# Side-chain swaps in a minibinder against a Bacillaceae N-acetyltransferase domain

The surface that the binder covers is made of β-strand residues, the helices beside them and a few loop positions, mixing aromatic side chains with small and polar ones. It belongs to an N-acetyltransferase domain-containing protein from Bacillaceae. All structures and binding effects described here are computed, and none has been measured.

Target sequence: MVTKDNKHQRIGTCGYDCWDRTNNIAEIGYDLGYEYWGQGYMKETLISAIESGFNNMALNRITAYVALGNINSTRLLERLGFKNEGIYRDKHLFRGKYYDHYSFSLLKSDWYQLRN

Starting minibinder, 71 residues: MKIKKKYEVPISPEDKEIAEKMAKSLIKAFVKAAGDKEDYEANVIVTKDGRLIAAVSDKDGNELSLELKLR

Structure prediction before any mutation:
């Protein structure tokens, strides 16, 4: 993503990491920093990434980790059909304090049931 | 709409197919969100460190991107 002046802001980015080609799993990450202007784009970008993961990468399962205080990300993942599978305790260290993260997952079968 | 491609390293046919399909999916998402216009530019890049980047932008500089580490 390229940063420009305020009139040419990047809308968002997402991506996959930790692609386990044996078990057909990958971790999805995305930037949630702004909501005033590109929120529809971020949702559509995630939908595109999820479809690509299931169809083009042959994934069976997509994982996402979200800090517990990040309500906007939690709600977005839930609207897209992700399931909260629990909490990774002390996953992130920041300024001398540890923070918990939710572990979310989405299965291919869940995705296509939702979209019919 | 036209897709420009730049592969900085050789990629397997399987990974090339993934890159092209991801770019098409991203273009579809961008058009759905931003409206159908002729001025969109789409790029697919595979970097030297093996990252696939698919990006769509308009003439105003608004950009949406999707990244995947192939390795």
């Amino acid at each position: 993503m390229v940063t420009k002046d305020n009139k040419h802001q990047r809308i968002g980015t997402c991506g996959y990491d930790c692609w386990d080609r044996t078990n057909n799993i990958a971790e999805i990450g995305y930037d949630l920093g702004y909501e005033y202007w590109g929120q529809g784009y971020m949702k559509e970008t995630l939908i595109s990434a999820i479809e690509s993961g299931f169809n083009n990468m042959a994934l069976n399962r997509i994982t996402a980790y979200v800090a517990l205080g990040n309500i906007n990300s939690t709600r977005l993942l839930e609207r897209l059909g992700f399931k909260n599978e629990g909490i990774y305790r002390d996953k992130h260290l920041f300024r001398g304090k540890y923070y918990d993260h939710y572990s979310f997952s989405l299965l291919k079968s869940d995705w296509y049931q939702l979209r019919n | 709409m036209k897709i420009k491609k730049k592969y900085e390293v050789p990629i397997s046919p399987e990974d090339k197919e993934i890159a092209e399909k991801m770019a098409k999916s991203l273009i579809k998402a961008f058009v759905k969100a931003a409206g159908d216009k002729e001025d969109y530019e789409a790029n697919v890049i595979v970097t030297k460190d093996g990252r696939l980047i698919a990006a769509v932008s308009d003439k105003d500089g608004n950009e949406l991107s999707l990244e995947l580490k192939l390795r």

Each variant is made from the best design so far, called the baseline, and compared with it. Target residues are marked as such; all others belong to the binder.

## K21→Y

K21 lies in the binder's helix and has no assignable partners, because the starting design cannot be placed reliably on the target. Tyrosine is predicted to be neutral. The placement remains uncertain, and lysine stays.

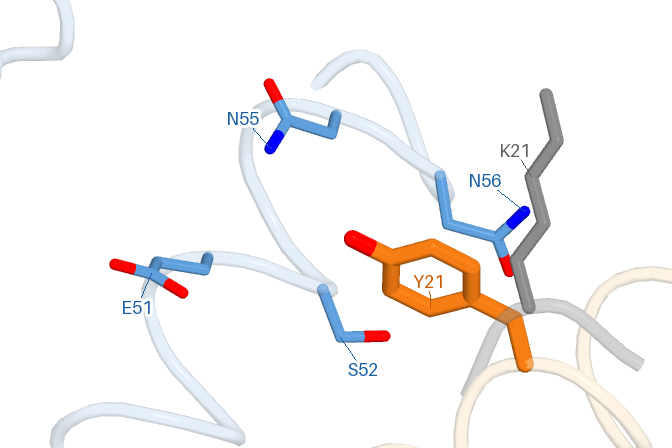
K21→Y near target E51, S52, N55 and N56, with the old side chain gray, the new one orange and target residues blue. Dashes in these pictures mark polar contacts in a single prediction; the text follows the consensus of the predictions, so the two can differ.

## K69→R

K69, in the fourth strand, likewise has no defined contacts. Arginine, which preserves the charge, ranks about the same. It does not settle the binding mode and is not adopted.

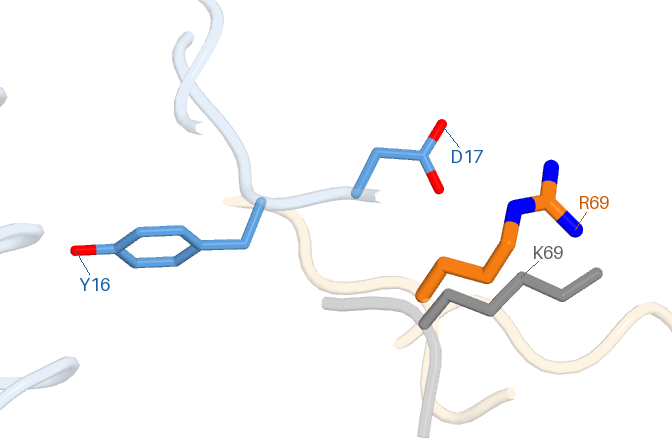
K69→R beside target Y16 and D17.

## L66→F

L66 sits in the same strand, also without known partners. Phenylalanine is predicted to strengthen binding and enters the baseline. The binder now takes a defined position, with the ring against target C14, G15, Y16 and A49. Glycine and alanine leave room between the target's strand and helix, which a broad ring probably fills better than leucine.

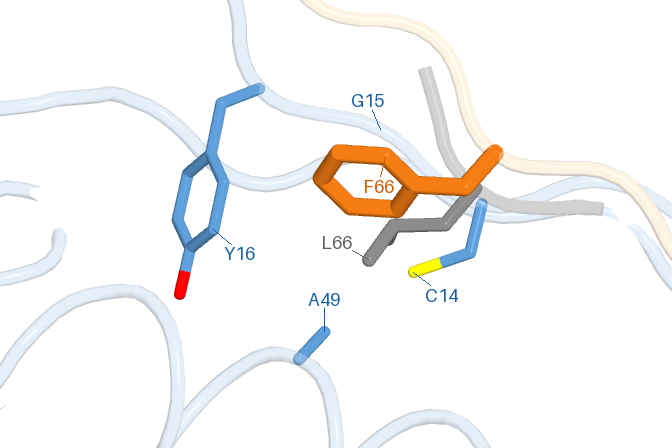
L66→F among target C14, G15, Y16 and A49.

## A34→E, E63→D, E67→D and L70→I

Loop residue A34 rests on target Y41. E63 touches target H8 and pairs its backbone with target I11, E67 pairs with target C14 and Y16, and the L70 backbone bonds to target R21. This variant ranks far worse and is discarded. No reliable complex remains. Aspartate favors strands poorly and may disrupt the pairing, although no swap can be blamed alone.

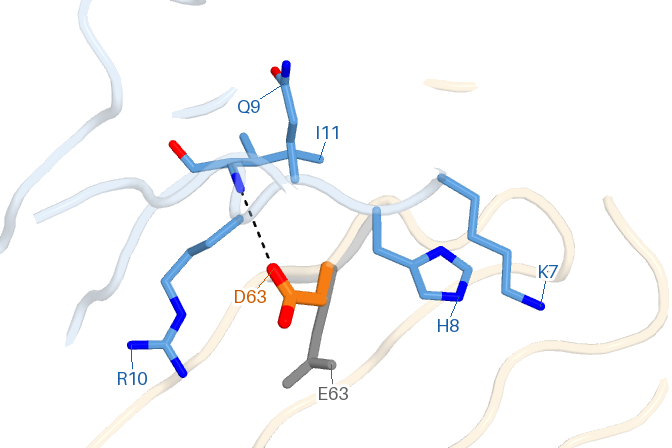
E63→D near target H8, Q9, R10 and I11.

## S25→D

In the helix, S25 makes a backbone hydrogen bond to target S48. Aspartate leaves predicted binding essentially unchanged, so the baseline stands. D25 keeps that bond and adds another to target N56, a gain perhaps offset by the cost of stripping water from a carboxylate.

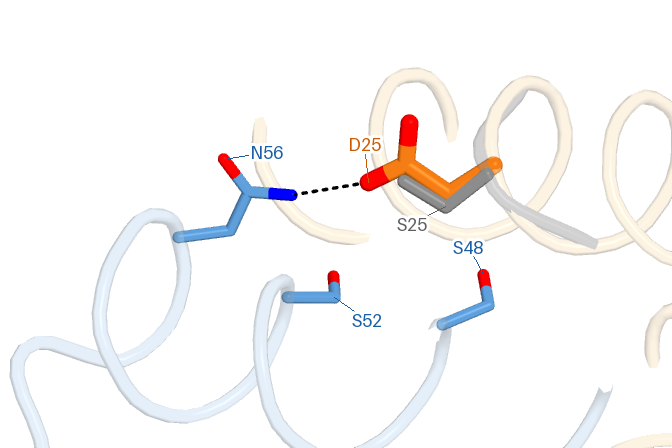
S25→D with target S48, S52 and N56.

## K21→R, A33→L, N62→R and L64→E

From the helix, K21 touches target N56 and A33 meets target Y41 and E44. From the fourth strand, N62 contacts target I11 and Y36, while L64 lies against target G12 and T45. The combination is a poorer predicted binder and is dropped. Its position becomes uncertain, plausibly because glutamate puts a charge where leucine was packed, though the other swaps may contribute.

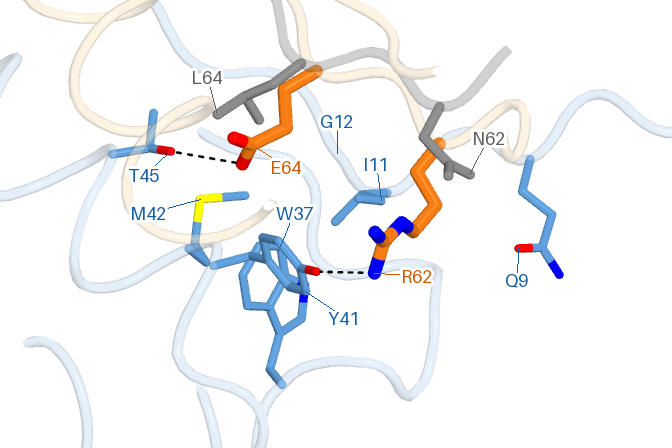
L64→E and N62→R near target I11, G12, W37, Y41 and T45.

## V9→A, S25→D, L26→H and K32→R

Loop residue V9 has no lasting target contact. Along the helix, S25 bonds to target S48, L26 grazes that serine, and K32 forms a salt bridge with target E44. Together the swaps are predicted to boost binding greatly, and all are carried forward.

D25 now hydrogen-bonds to target S52 and N56, and H26 settles against target T45. A9 remains out of contact, and R32 gives up the salt bridge. Elsewhere, M22 reaches target N56, while F30 and D58 reach target Y41. Since S25→D alone is neutral, the gain seems to need another swap, possibly H26 reseating the helix.

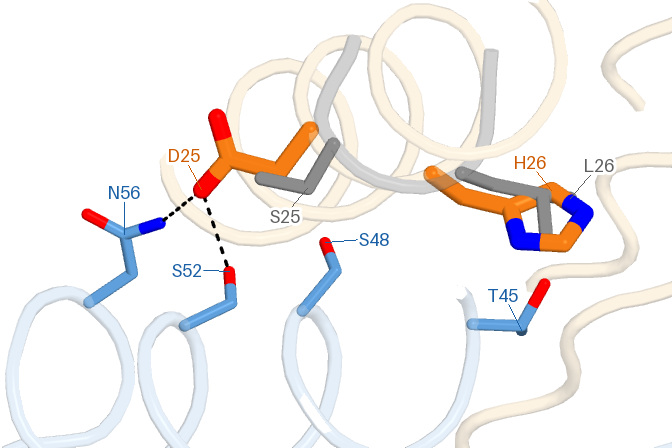
S25→D and L26→H facing target T45, S48, S52 and N56.

## D58→N

D58, in the third strand, hydrogen-bonds to target Y41. Its amide counterpart ranks level with the baseline and is not kept. N58 only brushes the tyrosine, suggesting that the bond contributes little.

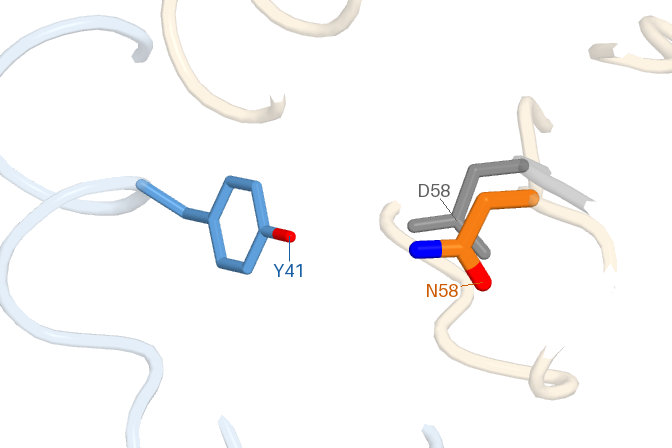
D58→N beside target Y41.

## A34→I, D60→Q, S65→T and E67→M

A34 touches target Y41, and loop residue D60 has no regular partner. The S65 backbone pairs with target G12 and C14, and that of E67 with target C14 and Y16. The predicted effect is neutral, leaving the baseline in place. M67 adds packing against target T13, while F30 and D58 lose target Y41. The strand pairing survives, presumably because threonine and methionine both suit an extended backbone.

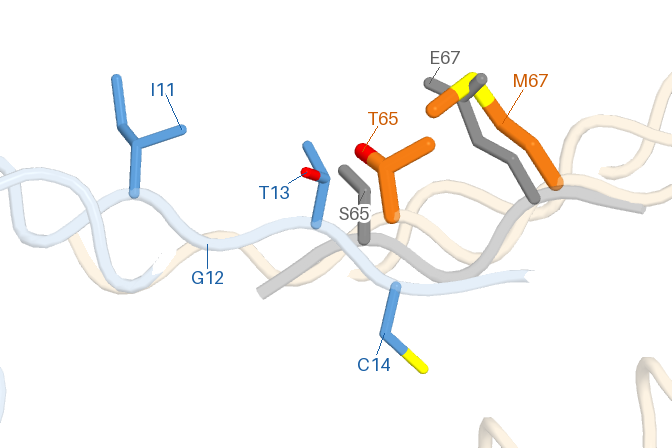
E67→M and S65→T along target I11, G12, T13 and C14.

## K21→E

K21 leans on target N56. Reversing its charge makes no appreciable difference to the ranking, and lysine is retained. Glutamate scarcely reaches the asparagine, so neither this contact nor the positive charge appears essential.

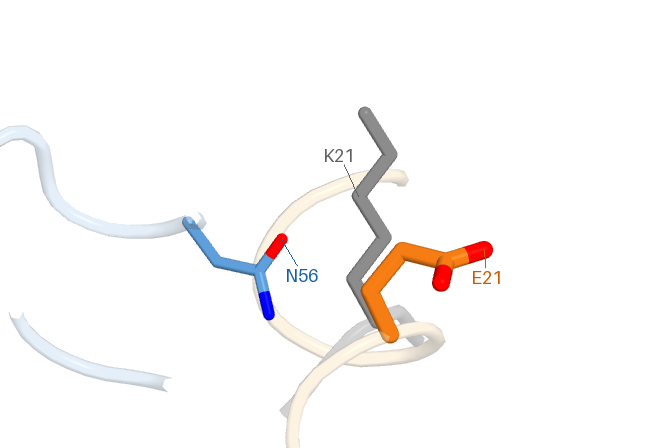
K21→E next to target N56.

## D25→E, A33→M, L68→V and L70→V

D25 bonds to target S48, S52 and N56, and A33 meets target Y41 and E44. L68 nestles against target W19 and M57, while L70 bonds through its backbone to target R21. These swaps are predicted to weaken binding sharply and are rejected.

E25 keeps its bonds to target S52 and N56 but loses target S48. The other new residues keep their partners, and V68 adds target Y16. Longer side chains at 25 and 33 may displace the helix, but the contacts do not readily explain so large a loss.

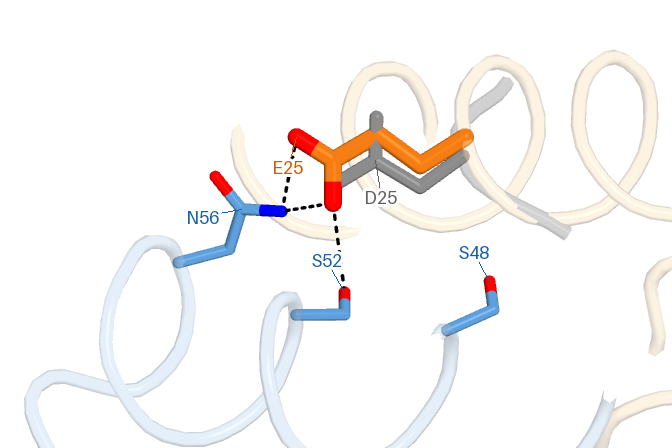
D25→E with target S48, S52 and N56.

## E63→L

E63 now pairs its backbone with target G12. Leucine is predicted to be neutral and is not taken up. It preserves the pairing and adds contact with target I11, which suggests that the main chain does most of the work here.

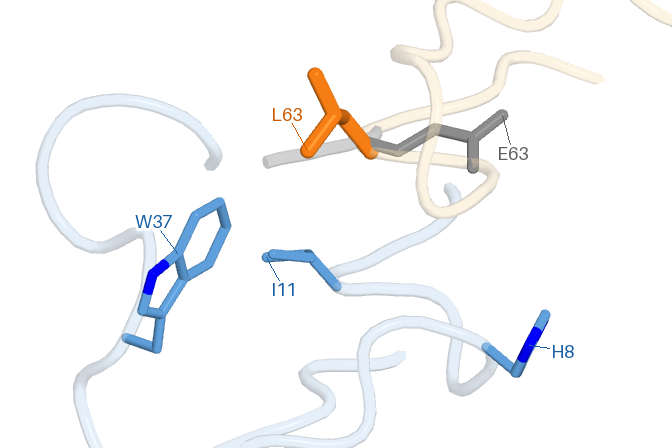
E63→L near target H8, I11 and W37.

## F30→V, G35→K, K69→N and R71→N

Helix residue F30 rests on target Y41, and loop residue G35 has no steady partner. K69 only skims target Y16, D17 and W19, as the terminal R71 does target R21. The variant ranks better and becomes the baseline.

N69 pairs its backbone with target Y16 and both hydrogen-bonds to and lies against target D17. V30, K35 and N71 make only glancing contacts, while N62 gains a bond to the backbone of target R10. Extended strand pairing at N69 is the likeliest explanation, though that swap is not isolated.

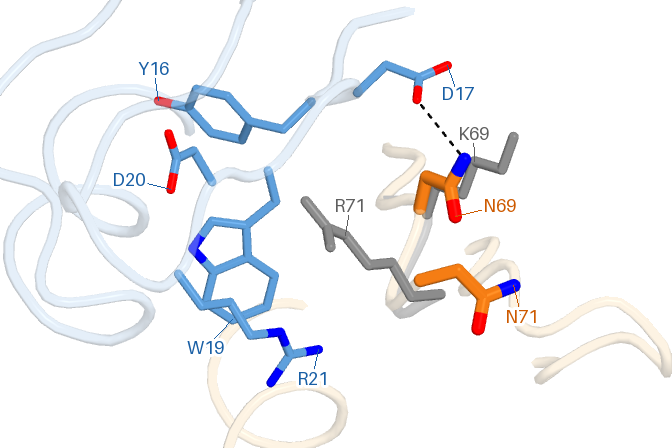
K69→N and R71→N near target Y16, D17, W19 and R21.

## S65→H

S65 is paired with the main chain of target G12 and C14. With histidine the design is a comparable predicted binder, so serine stays. The pairing holds and the ring lies over target I11 and T13, while N62 loses its bond to target R10. As with threonine, the backbone seems to matter more than the side chain.

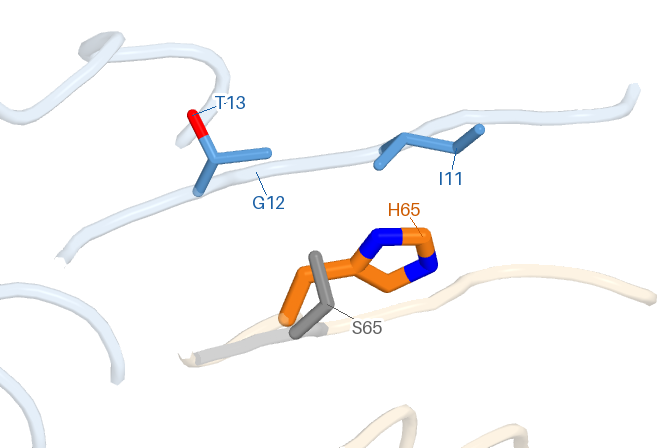
S65→H beside target I11, G12 and T13.

## D25→F, V30→I, N62→K and L68→F

D25 bonds to target S48, S52 and N56, and V30 grazes target Y41 and T45. N62 engages target R10 and W37, and L68 sits on target W19 and M57. Predicted binding diminishes greatly, and none of the swaps is kept.

F25 spreads over target S48, E51 and S52 but cannot make aspartate's side-chain hydrogen bonds, and H26 leaves target T45. K62 forms a salt bridge with target E35, while neighboring E63 loses its strand pairing. I30 has no steady contact, and F68 adds target Y16. The new contacts apparently cannot compensate for loosening both helix and strand.

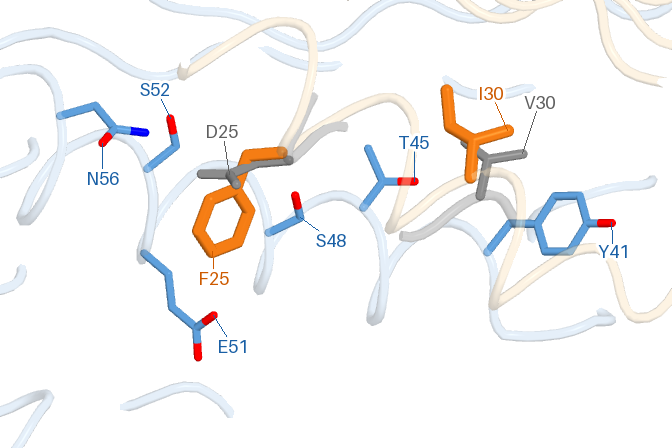
D25→F and V30→I opposite target Y41, T45, S48, E51, S52 and N56.

## R51→E, L64→E, L68→I and L70→A

R51, in the third strand, forms a salt bridge with target D17. L64 fits against target G12, W37 and Y41, L68 against target W19 and M57, and the L70 backbone bonds to target R21. The set is predicted to be strongly deleterious and is abandoned. The binder no longer docks in a dependable way. E51 may repel target D17, and E64 again brings charge to a packed position.

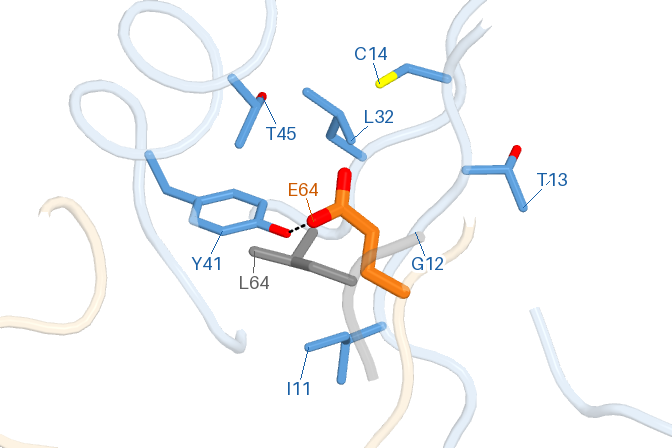
L64→E amid target G12, T13, C14, L32, Y41 and T45.

## Y40→L

Y40, in the second strand, hydrogen-bonds to target Y41. Leucine ranks about equally, and the baseline is unchanged. L40 makes no persistent target contact, so this bond, like that from D58, looks dispensable.

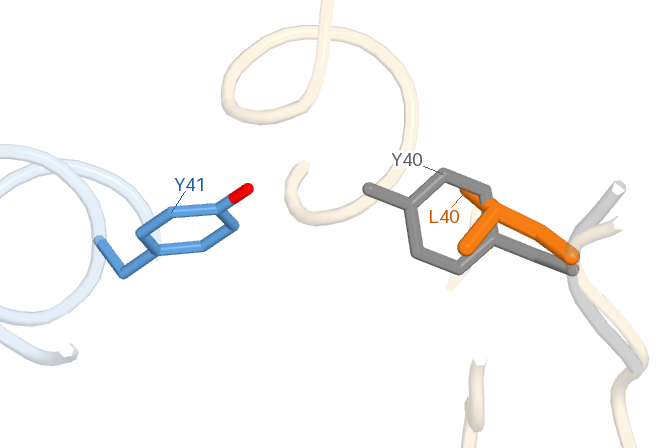
Y40→L near target Y41.

## R51→M, E63→D, L64→D and N69→Q

R51 and N69 both engage target D17, and N69 also pairs with target Y16. E63 pairs with target R10 and G12, and L64 contacts target G12, W37 and Y41. The variant ranks worse and is set aside.

M51 loses the salt bridge, and D63 and Q69 lose their backbone pairing. D64 keeps leucine's neighbors and gains hydrogen bonds to target T13 and Y41. Fraying at both ends of the strand probably outweighs those gains.

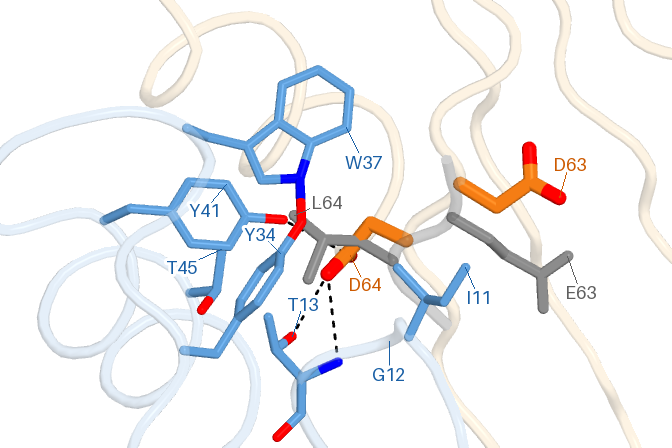
L64→D and E63→D near target I11, G12, T13, W37 and Y41.

## I18→Q, R51→K, D60→H and L64→H

Helix residue I18 touches target W19, R51 bridges to target D17, D60 has no stable partner, and L64 lies among target G12, W37 and Y41. The result is a much poorer predicted binder and is not retained.

Q18 trades the tryptophan for a bond to the backbone of target N56, and K51 loses the salt bridge despite keeping its charge. H60 brushes target Y36, and H64 shifts from the aromatic rings toward target T13, C14 and T45. D15 also loses its salt bridge with target R21. Reduced hydrophobic packing and lost ion pairs may both contribute.

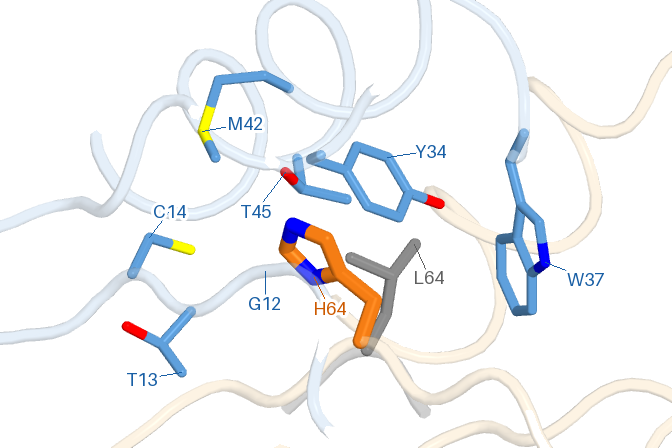
L64→H among target G12, T13, C14, W37 and T45.

## The resulting design

The best design carries V9→A, S25→D, L26→H, F30→V, K32→R, G35→K, L66→F, K69→N and R71→N. It ranks far better than the start, and its interface is predicted with confidence.

Final sequence: MKIKKKYEAPISPEDKEIAEKMAKDHIKAVVRAAKDKEDYEANVIVTKDGRLIAAVSDKDGNELSFELNLN

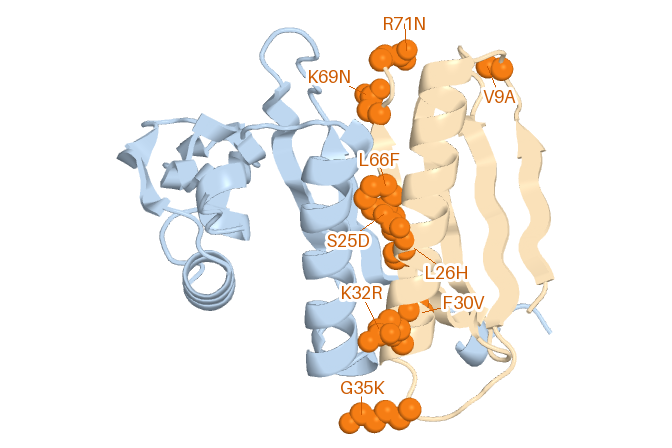
The final complex, with the target pale blue, the binder pale orange and side chains that differ from the start as orange spheres.

## What the target wants from a binder

The predictions favor a binder strand whose backbone at 63, 65, 67 and 69 pairs with target R10, G12, C14 and Y16. Positions 63, 65 and 67 tolerate other side chains, while at 69 asparagine pairs where lysine and glutamine do not. The intervening positions favor hydrophobic residues: leucine at 64 and 68, and phenylalanine at 66, the only swap predicted to help on its own.

On the helix, the favored arrangement places D25 against target S48, S52 and N56, together with H26 against target T45. Nonpolar I18 and M22 cover target W19, Y16 and M57, while R51 and D15 complement the charges of target D17 and R21.

The predictions argue against polar or charged residues at 64, aspartate at 63, side chains larger than aspartate at 25, and replacement of R51, N62, L68 or L70, although all these warnings rest on variants with several swaps. They show little response to the charge at 21, to hydrogen bonds from 40 or 58 to target Y41, or to extra packing on target I11 and T13.